Q: The target is kynurenine formamidase (BNA7) from Scheffersomyces stipitis.

Target sequence: MSEKIVFYGKEQLQRIRIFNYSESNDKTLIVLHGGGWRDPRNSYNDFEDMANYILEEKKATNINIIGIDYRLSPFIKHPVHLIDVLTAFRYILENYKTGQLSIVGHSVGATLLLEILNYVEIIQTGLEQLETSEPSIEELQTLFDFISKNLTFKTMYFLDGIYDVRALLEEYPSYDFFVKSAFVSTVAIEEASQLSWKQHNEAFKIAVDKYEILHSLEDELLSLNQPKLFAKYLQDRKIECSFRTGNWGEHEQVYRSQAVSEHVLQNM

Starting nanobody: EVQLVESGGGLVQPGGSLRLSCAASGFTFSEYYMSWVRQAPGKGLEWVAVINSDGSKTDYVDSVKGRFTISRDNAKKSLYLQMNSLRAEDTAVYYCARYGDWKERSWFDSRGQGTLVTVSS

Predicted complex (target, then binder):
Amino acid sequence: MSEKIVFYGKEQLQRIRIFNYSESNDKTLIVLHGGGWRDPRNSYNDFEDMANYILEEKKATNINIIGIDYRLSPFIKHPVHLIDVLTAFRYILENYKTGQLSIVGHSVGATLLLEILNYVEIIQTGLEQLETSEPSIEELQTLFDFISKNLTFKTMYFLDGIYDVRALLEEYPSYDFFVKSAFVSTVAIEEASQLSWKQHNEAFKIAVDKYEILHSLEDELLSLNQPKLFAKYLQDRKIECSFRTGNWGEHEQVYRSQAVSEHVLQNM
Amino acid sequence: EVQLVESGGGLVQPGGSLRLSCAASGFTFSEYYMSWVRQAPGKGLEWVAVINSDGSKTDYVDSVKGRFTISRDNAKKSLYLQMNSLRAEDTAVYYCARYGDWKERSWFDSRGQGTLVTVSS
């Protein structure tokens, strides 16, 4: 596996890791870490064991693996994490032949996957509350135009995710300290949550063929309440999804489980 | 073993200044975000400031913005807090801490014994 690091912006965390790449590979797996929007100990390297399982143990020969890092709170706030992720995707799609894309998001990484499904409204509303000069309106429009034309996914894997921040804080009031570090206000939290869960007849902004919800029964930080809410949300929209559980370790071990890595490999 | 040793606390009049220092050992200091947290008498812990690994980014609780400056010297494995325009409500024990996250259910994963700052006429 490679240690190659490439920057998609000028900040240290605006970077990607190329675990491997060949332009002849017709599939690419993107891995997106969590860490409560703020934990610098979480990075694209969280997925080293998954990448090693796929590339070295199973010797898959037709798959690229690329990890995305993004800027963290409290130095930036919502929606800047999401803007960074989309900017990373633009960079990847402009510079690499990816073939068919799939993505794994862990914890807050799964939150960001949900947000990608309605990214325009989430980013516009979040930036209105953030009172920042960057990105400019022109830069943002250019990014949105690129993403709308170029980004689709075969499979989204939602691994031990956070989906409904309001429900999270009702279940775990003590989690409010990290949620508040990622958002400028309670109003910002409410609006991001509402926009992610908006009911409507229109398709998501991003085409996704398959939704896979995975949750470890041994996760000590998150109950099954979160993935059950998300599965119901998809079902209410008539979107078929797979919901799987297993004994895959604690919150920071689940993405190191061979069973999880095997499931990802088999369904991408 | 992680060791964090604070110094520089003391008694100061309102409007005064103090500079707190923290000597770190037992870990690779330059790889960690660092923070200051404080505990006022009879109150819980409050996060005060945070600085990233290379010192290029900082953030502060609203009540100290413009008055306090966090800094670090990675070569000396030291963390600092310059406190200006001190107020009575800044009276607290100040702790140097490694930046924590929700997985530790705390503001920090390690802290020192603290240094007392008293702001009083």
């Amino acid at each position: 596996m490679s240690e190659k690091i490439v920057f998609y912006g000028k900040e240290q965390l605006q970077r990607i890791r190329i675990f491997n790449y060949s332009e002849s590979n017709d599939k690419t797996l993107i891995v997106l870490h969590g860490g409560g929007w703020r934990d610098p100990r979480n990075s694209y390297n969280d997925f080293e064991d998954m990448a090693n399982y796929i590339l070295e143990e199973k010797k898959a020969t037709n798959i690229n693996i690329i990890g995305i890092d993004y800027r963290l709170s409290p130095f930036i706030k919502h929606p800047v994490h999401l803007i960074d992720v989309l900017t990373a995707f633009r960079y990847i799609l402009e510079n690499y032949k990816t073939g068919q894309l799939s993505i794994v998001g862990h914890s807050v990484g799964a939150t960001l996957l949900l947000e990608i499904l309605n990214y325009v409204e989430i980013i516009q509303t979040g930036l209105e509350q953030l009172e920042t000069s960057e990105p400019s309106i022109e830069e943002l429009q250019t990014l949105f135009d690129f993403i709308s034309k170029n980004l689709t996914f075969k499979t989204m894997y939602f691994l031990d995710g956070i989906y409904d921040v309001r429900a999270l804080l009702e279940e775990y009031p003590s989690y409010d300290f990290f949620v508040k570090s990622a958002f400028v206000s309670t109003v910002a939290i409410e609006e991001a949550s509402q926009l992610s869960w908006k009911q409507h007849n229109e398709a998501f902004k991003i085409a996704v063929d398959k939704y896979e919800i995975l949750h470890s029964l041994e996760d000590e930080l998150l109950s099954l309440n979160q993935p059950k809410l998300f599965a119901k949300y998809l079902q209410d929209r008539k979107i078929e999804c797979s919901f799987r559980t297993g004994n895959w370790g604690e919150h920071e071990q689940v993405y190191r489980s061979q069973a999880v890595s095997e499931h990802v490999l088999q369904n991408m | 073993e992680v060791q964090l040793v604070e110094s520089g606390g003391g008694l100061v009049q309102p409007g005064g200044s103090l500079r707190l220092s923290c000597a770190a050992s037992g870990f690779t200091f330059s790889e960690y975000y660092m923070s200051w947290v404080r505990q006022a008498p009879g109150k819980g812990l409050e996060w005060v400031a945070v600085i990233n690994s290379d010192g290029s980014k900082t953030d502060y609780v609203d009540s100290v913005k413009g008055r306090f400056t966090i800094s670090r010297d990675n070569a000396k494995k030291s963390l600092y807090l310059q406190m200006n325009s001190l107020r009575a409500e800044d009276t607290a024990v100040y702790y140097c801490a490694r930046y924590g996250d929700w997985k530790e259910r705390s503001w920090f994963d390690s802290r020192g014994q603290g240094t007392l700052v008293t702001v009083s006429s």

All structures and binding outcomes discussed here are computed predictions, not measurements.

The first mutant is K57M+K103Y. The binder's K57, in CDR2, forms a salt bridge with target E11 and rests against F75. Its K103, in CDR3, pairs with target D39 and E252, hydrogen-bonds to N42 and touches L221. What happens?

A: It ranks lower than the start, which is kept. The mutant cannot be placed reliably on the target. Losing both lysines' salt bridges is a plausible cause.

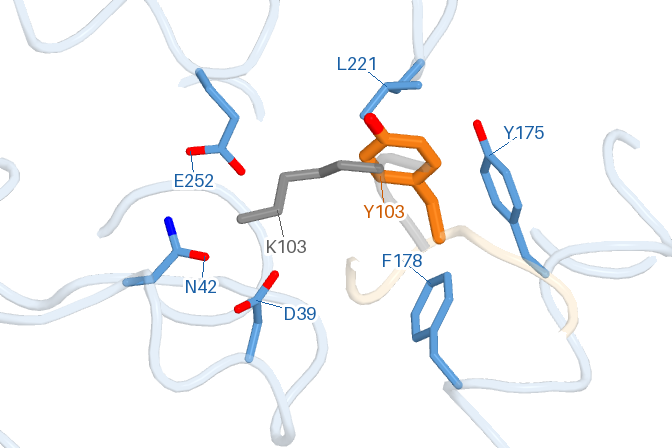
K103Y, with the old side chain gray, the new one orange and target residues including D39, L221 and E252 blue. The close-ups each come from a single predicted structure, whose polar contacts are dashed; the text counts only contacts that most of the models share.

Q: What about D101S+S110Y in CDR3? Binder D101 forms a salt bridge with target R38 but also lies against the acidic D39. S110 has no stable contact.

A: This is expected to enhance affinity greatly, and becomes the best design so far. S101 hydrogen-bonds to target D39, and binder W102 gains contact with target G35, although K103 loses its salt bridges. Relief of repulsion between the aspartates may explain the gain, but Y110 could contribute even without a steady contact.

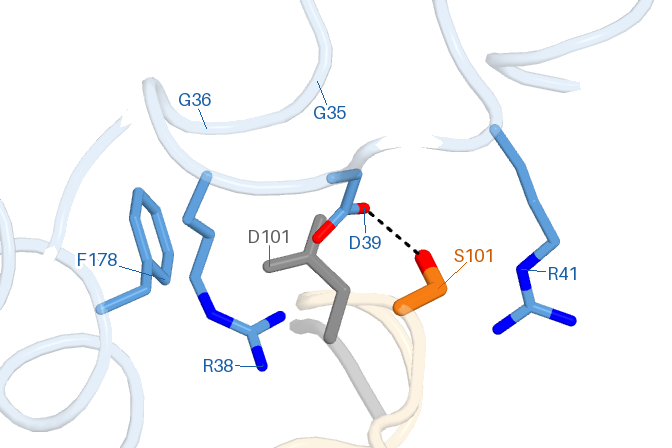
D101S beside target R38, D39 and R41.

Q: On that background, how does K57R+R98K+Y110S fare? Binder K57 meets target E11 and F75, R98 in CDR3 sits near the similarly charged target R41, and Y110 has no lasting partner.

A: It scores far below the best design so far, with no dependable binding geometry. Both basic positions keep their charge, so side-chain shape or the reversal at 110 may matter.

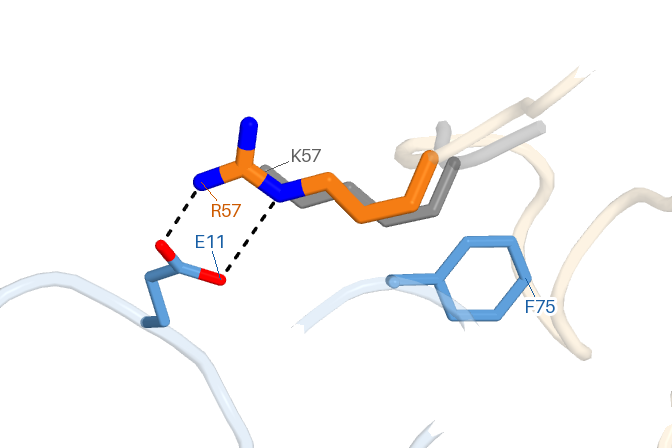
K57R with target E11 and F75.

Q: Next is Y33I+T58Y+D59F+R105Y+D109Y, spanning all three CDRs. Binder Y33 lies against target P40 and F75, while D59 contacts F75 and T58 grazes it. Binder R105 hydrogen-bonds to target S174 and Y175, and D109 pairs with target R41.

A: The calculation strongly disfavors it and leaves its placement uncertain. An aromatic contact, hydrogen bonds and a salt bridge are all at stake, so no single substitution can be blamed.

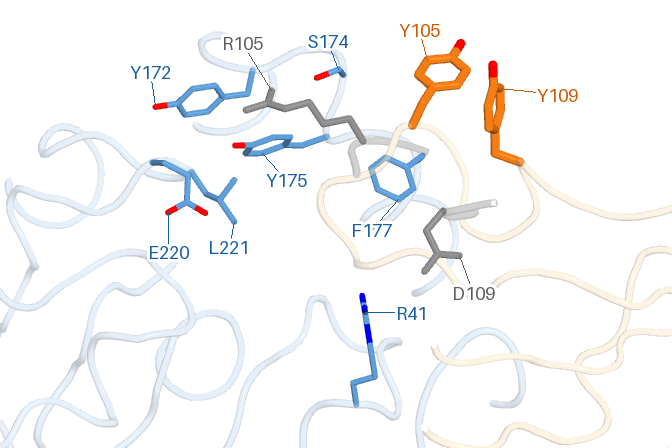
R105Y+D109Y with target R41, S174 and Y175.

Q: And Y99R+W102N+K103Y in CDR3? Y99 hydrogen-bonds to target R38 and touches P40. W102 nestles among target G35, G36, Y175, F178, L221 and H251, and binder K103 leans on L221.

A: The predicted effect is strongly negative, and no trustworthy arrangement emerges. A small, polar asparagine probably cannot fill the tryptophan's pocket, though the other substitutions may also hurt.

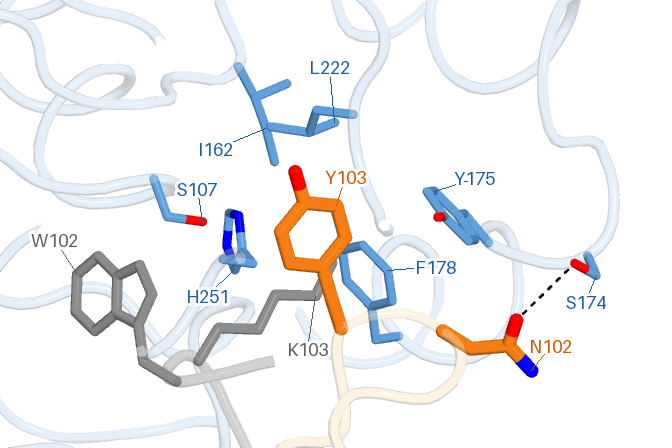
W102N+K103Y near target Y175, F178 and H251, with the old binder laid onto the new pose.

Q: What of S30D+S35T+S53Q+S56E+S106V? The four serines in CDR1 and CDR2 make no steady contact, and S106 in CDR3 only brushes target R38 and F177.

A: This mutant ranks higher, and all five substitutions carry forward. Q53 just reaches target P40, V106 grazes target F177, and binder D59 gains contact with target P74. These small differences do not clearly explain the improvement.

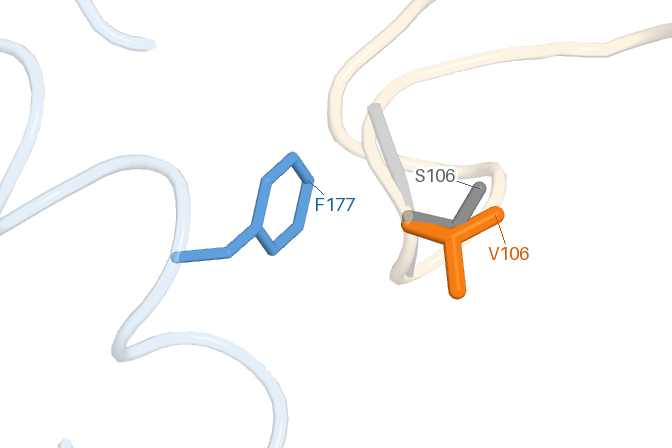
S106V next to target F177.

Q: How about S101N+V106T? Binder S101 hydrogen-bonds to target D39, and V106 sits at the edge of target F177.

A: It ranks about level with the best design so far and is not adopted. N101 bonds to both D39 and N42 of the target, but binder Y99 loses its bond to the target R38 backbone and W102 loses contact with target G36. Gains and losses may cancel.

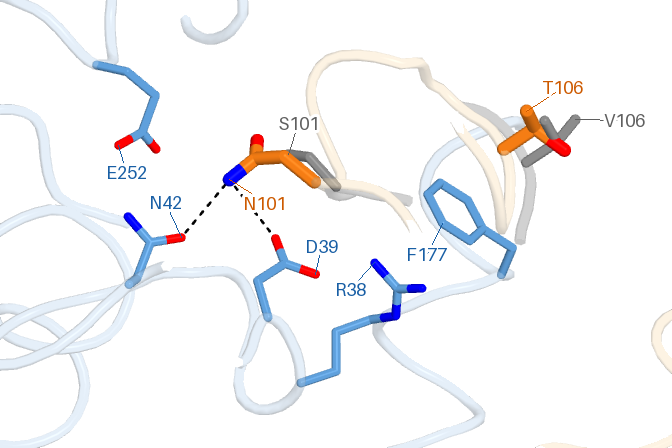
S101N+V106T with target D39, N42 and F177.

Q: What does Y99Q+W102I do? Binder Y99 engages target R38 and P40, while W102 fills its pocket and bonds through its backbone to target D39.

A: It is expected to reduce affinity sharply. Q99 keeps the hydrogen bonds to R38 but loses P40, and I102 reaches only target F178 and L221. New salt bridges from binder K103 to target E220 and E250 apparently cannot make up for the missing aromatic surface.

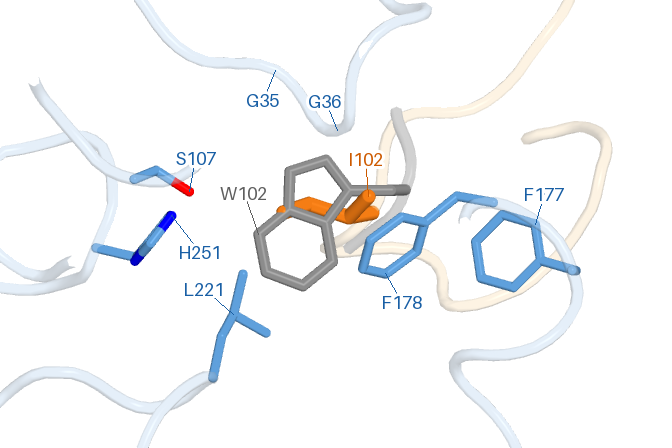
W102I among target G35, G36, F178, L221 and H251.

Q: Consider Q53Y+V106T+Y110H. Binder Q53 and V106 lightly touch target P40 and F177, respectively, and Y110 has no regular contact.

A: The predicted effect is neutral, so the design stays as it is. The new side chains remain just as peripheral, which may explain the tolerance. Added hydrogen bonds, from binder Y32 to target R41 and binder R105 to the target E220 backbone, bring no net benefit.

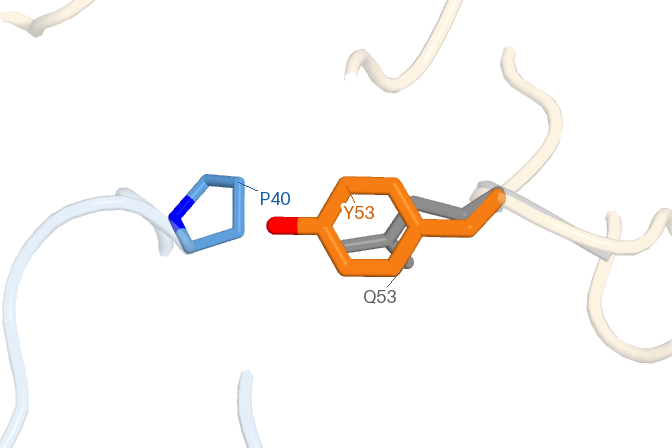
Q53Y beside target P40.

Q: And D59M+R105Y? D59 in CDR2 lies against target P74 and F75. R105 in CDR3 rests on target Y175 and hydrogen-bonds to it.

A: This pair ranks far lower. M59 retains only F75, and Y105 engages target S174 instead of Y175. Binder V50 also loses P74, and W102 loses Y175, suggesting that both patches loosen.

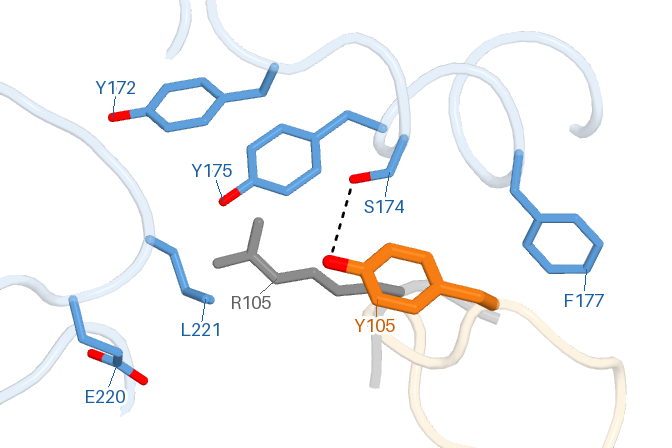
R105Y near target S174, Y175 and F177.

Q: What happens with T28D+V106T? T28 in CDR1 has no stable target contact, and V106 skims target F177.

A: It scores slightly above the best design so far and takes its place. D28 has no steady partner either, and T106 still skims F177, so the contacts offer no explanation.

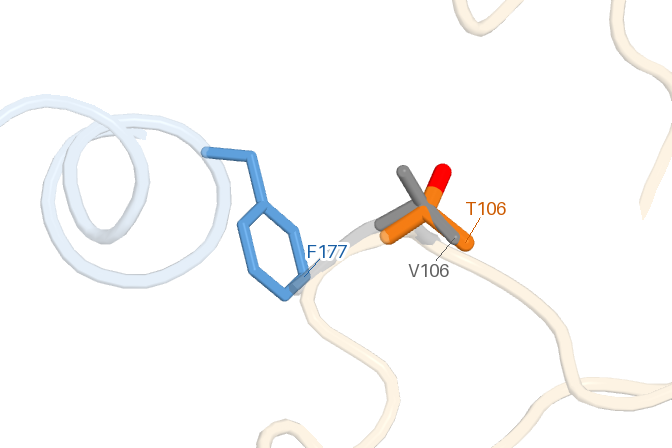
V106T alongside target F177.

Q: Next comes D54L+G100F. D54 in CDR2 makes glancing contact with target Q12, and G100 in CDR3 hydrogen-bonds through its backbone to target R38.

A: It is heavily disfavored by the calculation, which cannot settle on a binding mode. Glycine may allow a loop shape or close approach that phenylalanine prevents, although D54L could share the blame.

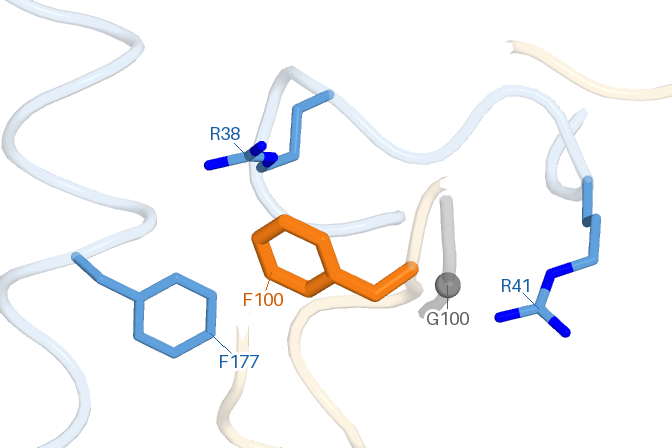
G100F with target R38, R41 and F177.

Q: What about R105K alone? Binder R105 currently lies against target Y175.

A: Predicted affinity is essentially unchanged, and arginine stays. Lysine keeps the Y175 contact, so either long, basic side chain seems adequate.

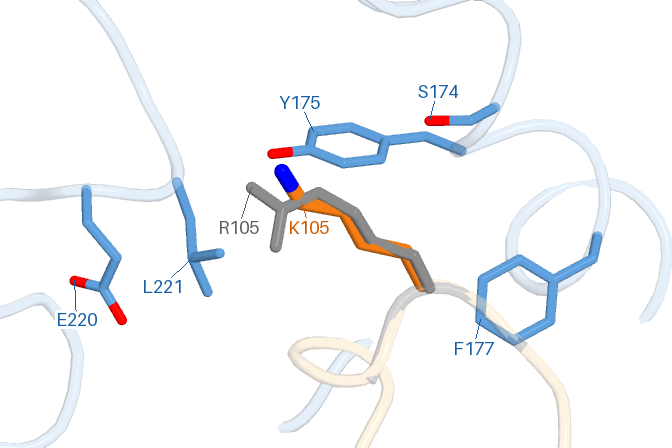
R105K near target S174, Y175 and E220.

Q: And Y99W+R105K? Binder Y99 touches target P40 and bonds to both the backbone and side chain of R38, while R105 meets target Y175.

A: This ranks about the same, and neither substitution is kept. W99 holds on to P40 and the R38 backbone bond and adds target P74, but loses the side-chain bond. K105 still meets Y175, while binder S101 loses its bond to target D39. Another large aromatic appears acceptable at 99.

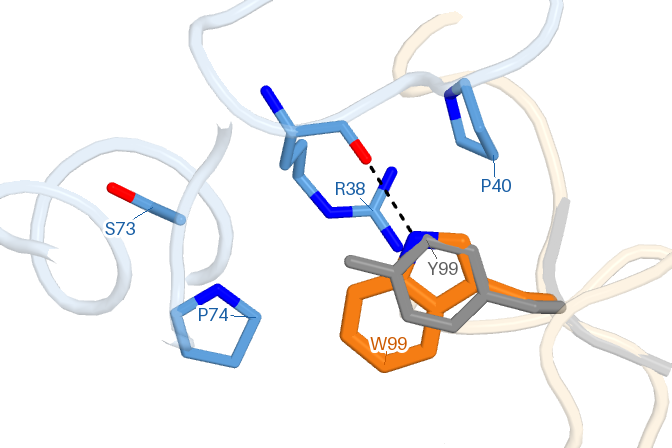
Y99W among target R38, P40, S73 and P74.

Q: How does D28T+R98T do? Neither binder residue has a persistent target contact in this design.

A: It scores far below the best design so far. Neither threonine makes steady contact, but neighboring binder Y99 loses target P40 and its bond to the R38 backbone. Since earlier leading designs carry T28, R98T is the likelier cause. The arginine may support the shape of CDR3.

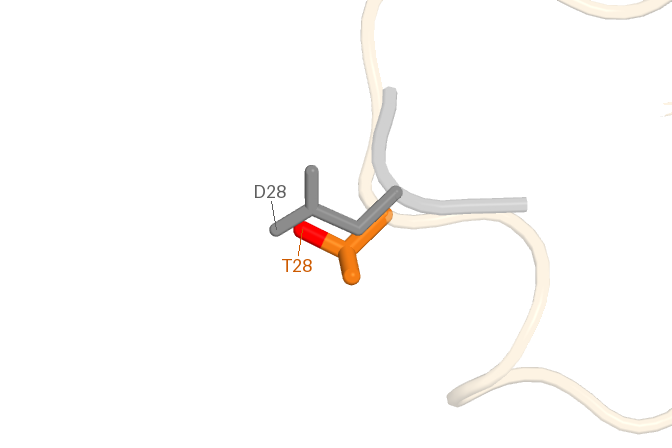
D28T, with no target residue close enough to be drawn.

Q: What about V50T+D59E? Both CDR2 residues sit against target P74 and F75.

A: The predicted effect is slightly positive, and both substitutions carry forward. T50 and E59 keep those contacts, and the binder's framework W47 now meets P74. The pair may fit this proline and aromatic patch a little more closely while preserving the charge at 59.

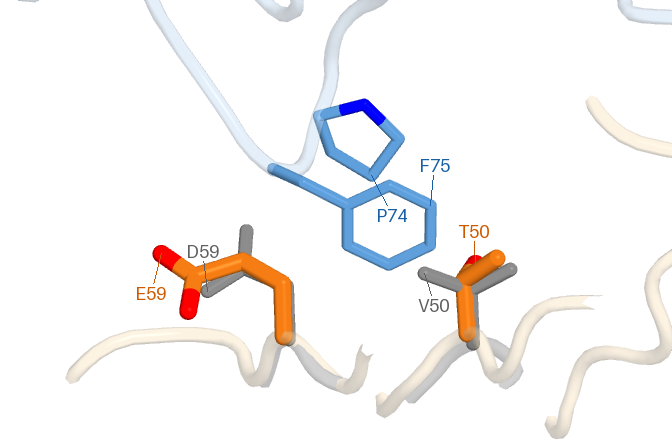
V50T+D59E against target P74 and F75.

Q: And G100Y by itself? The binder glycine's backbone hydrogen-bonds to target R38.

A: It ranks far lower. Y100 keeps that bond, but binder Y99 loses its own to the R38 backbone, and W47 and E59 lose target P74. This isolates the cost of tyrosine at 100, whose bulk probably shifts the loop and the nearby interface.

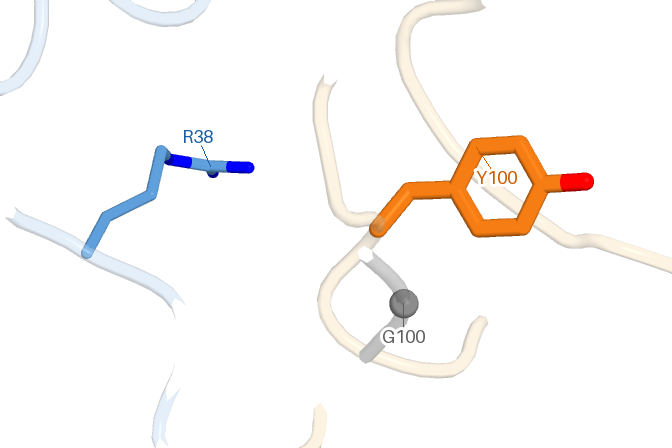
G100Y beside target R38.

Q: Which design comes out best overall?

A: The one carrying T28D+S30D+S35T+V50T+S53Q+S56E+D59E+D101S+S106T+S110Y. It ranks far higher than the start, and its interface is predicted with confidence.

Final sequence: EVQLVESGGGLVQPGGSLRLSCAASGFDFDEYYMTWVRQAPGKGLEWVATINQDGEKTEYVDSVKGRFTISRDNAKKSLYLQMNSLRAEDTAVYYCARYGSWKERTWFDYRGQGTLVTVSS

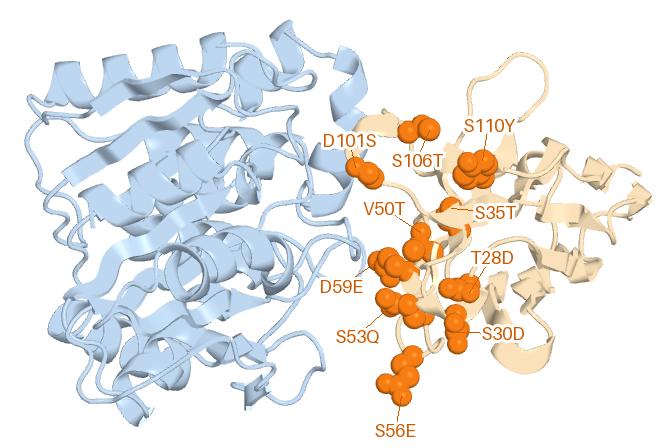
The final complex, with the target pale blue, the binder pale orange and side chains that differ from the start as orange spheres.

Q: What does this target want from a binder?

A: The predictions favor an aromatic core in CDR3. Binder W102 fills the pocket lined by target G35, G36, Y175, F178, L221, L222 and H251, while tyrosine or tryptophan at 99 covers target R38 and P40. Between them, the favored designs keep glycine at 100 and have a neutral hydrogen-bonding residue, serine or asparagine, at 101 facing target D39. Arginine or lysine at 105 suits target Y175, and binder W107 rests on target F177.

A second patch centers on target P74 and F75, surrounded by binder Y33, W47, T50, N52, K57 and E59, with K57 also pairing with target E11. Threonine at 50 together with glutamate at 59 is slightly favored there.

The predictions argue against a bulky ring at 100 and against shrinking the aromatics at 99 and 102 together. Mutants that replace K57 or R98, or put tyrosine at 103 or 105, also rank lower, though always with other substitutions present. An acidic residue facing target D39 is probably best avoided too, bearing in mind that the large predicted gain belongs jointly to D101S+S110Y.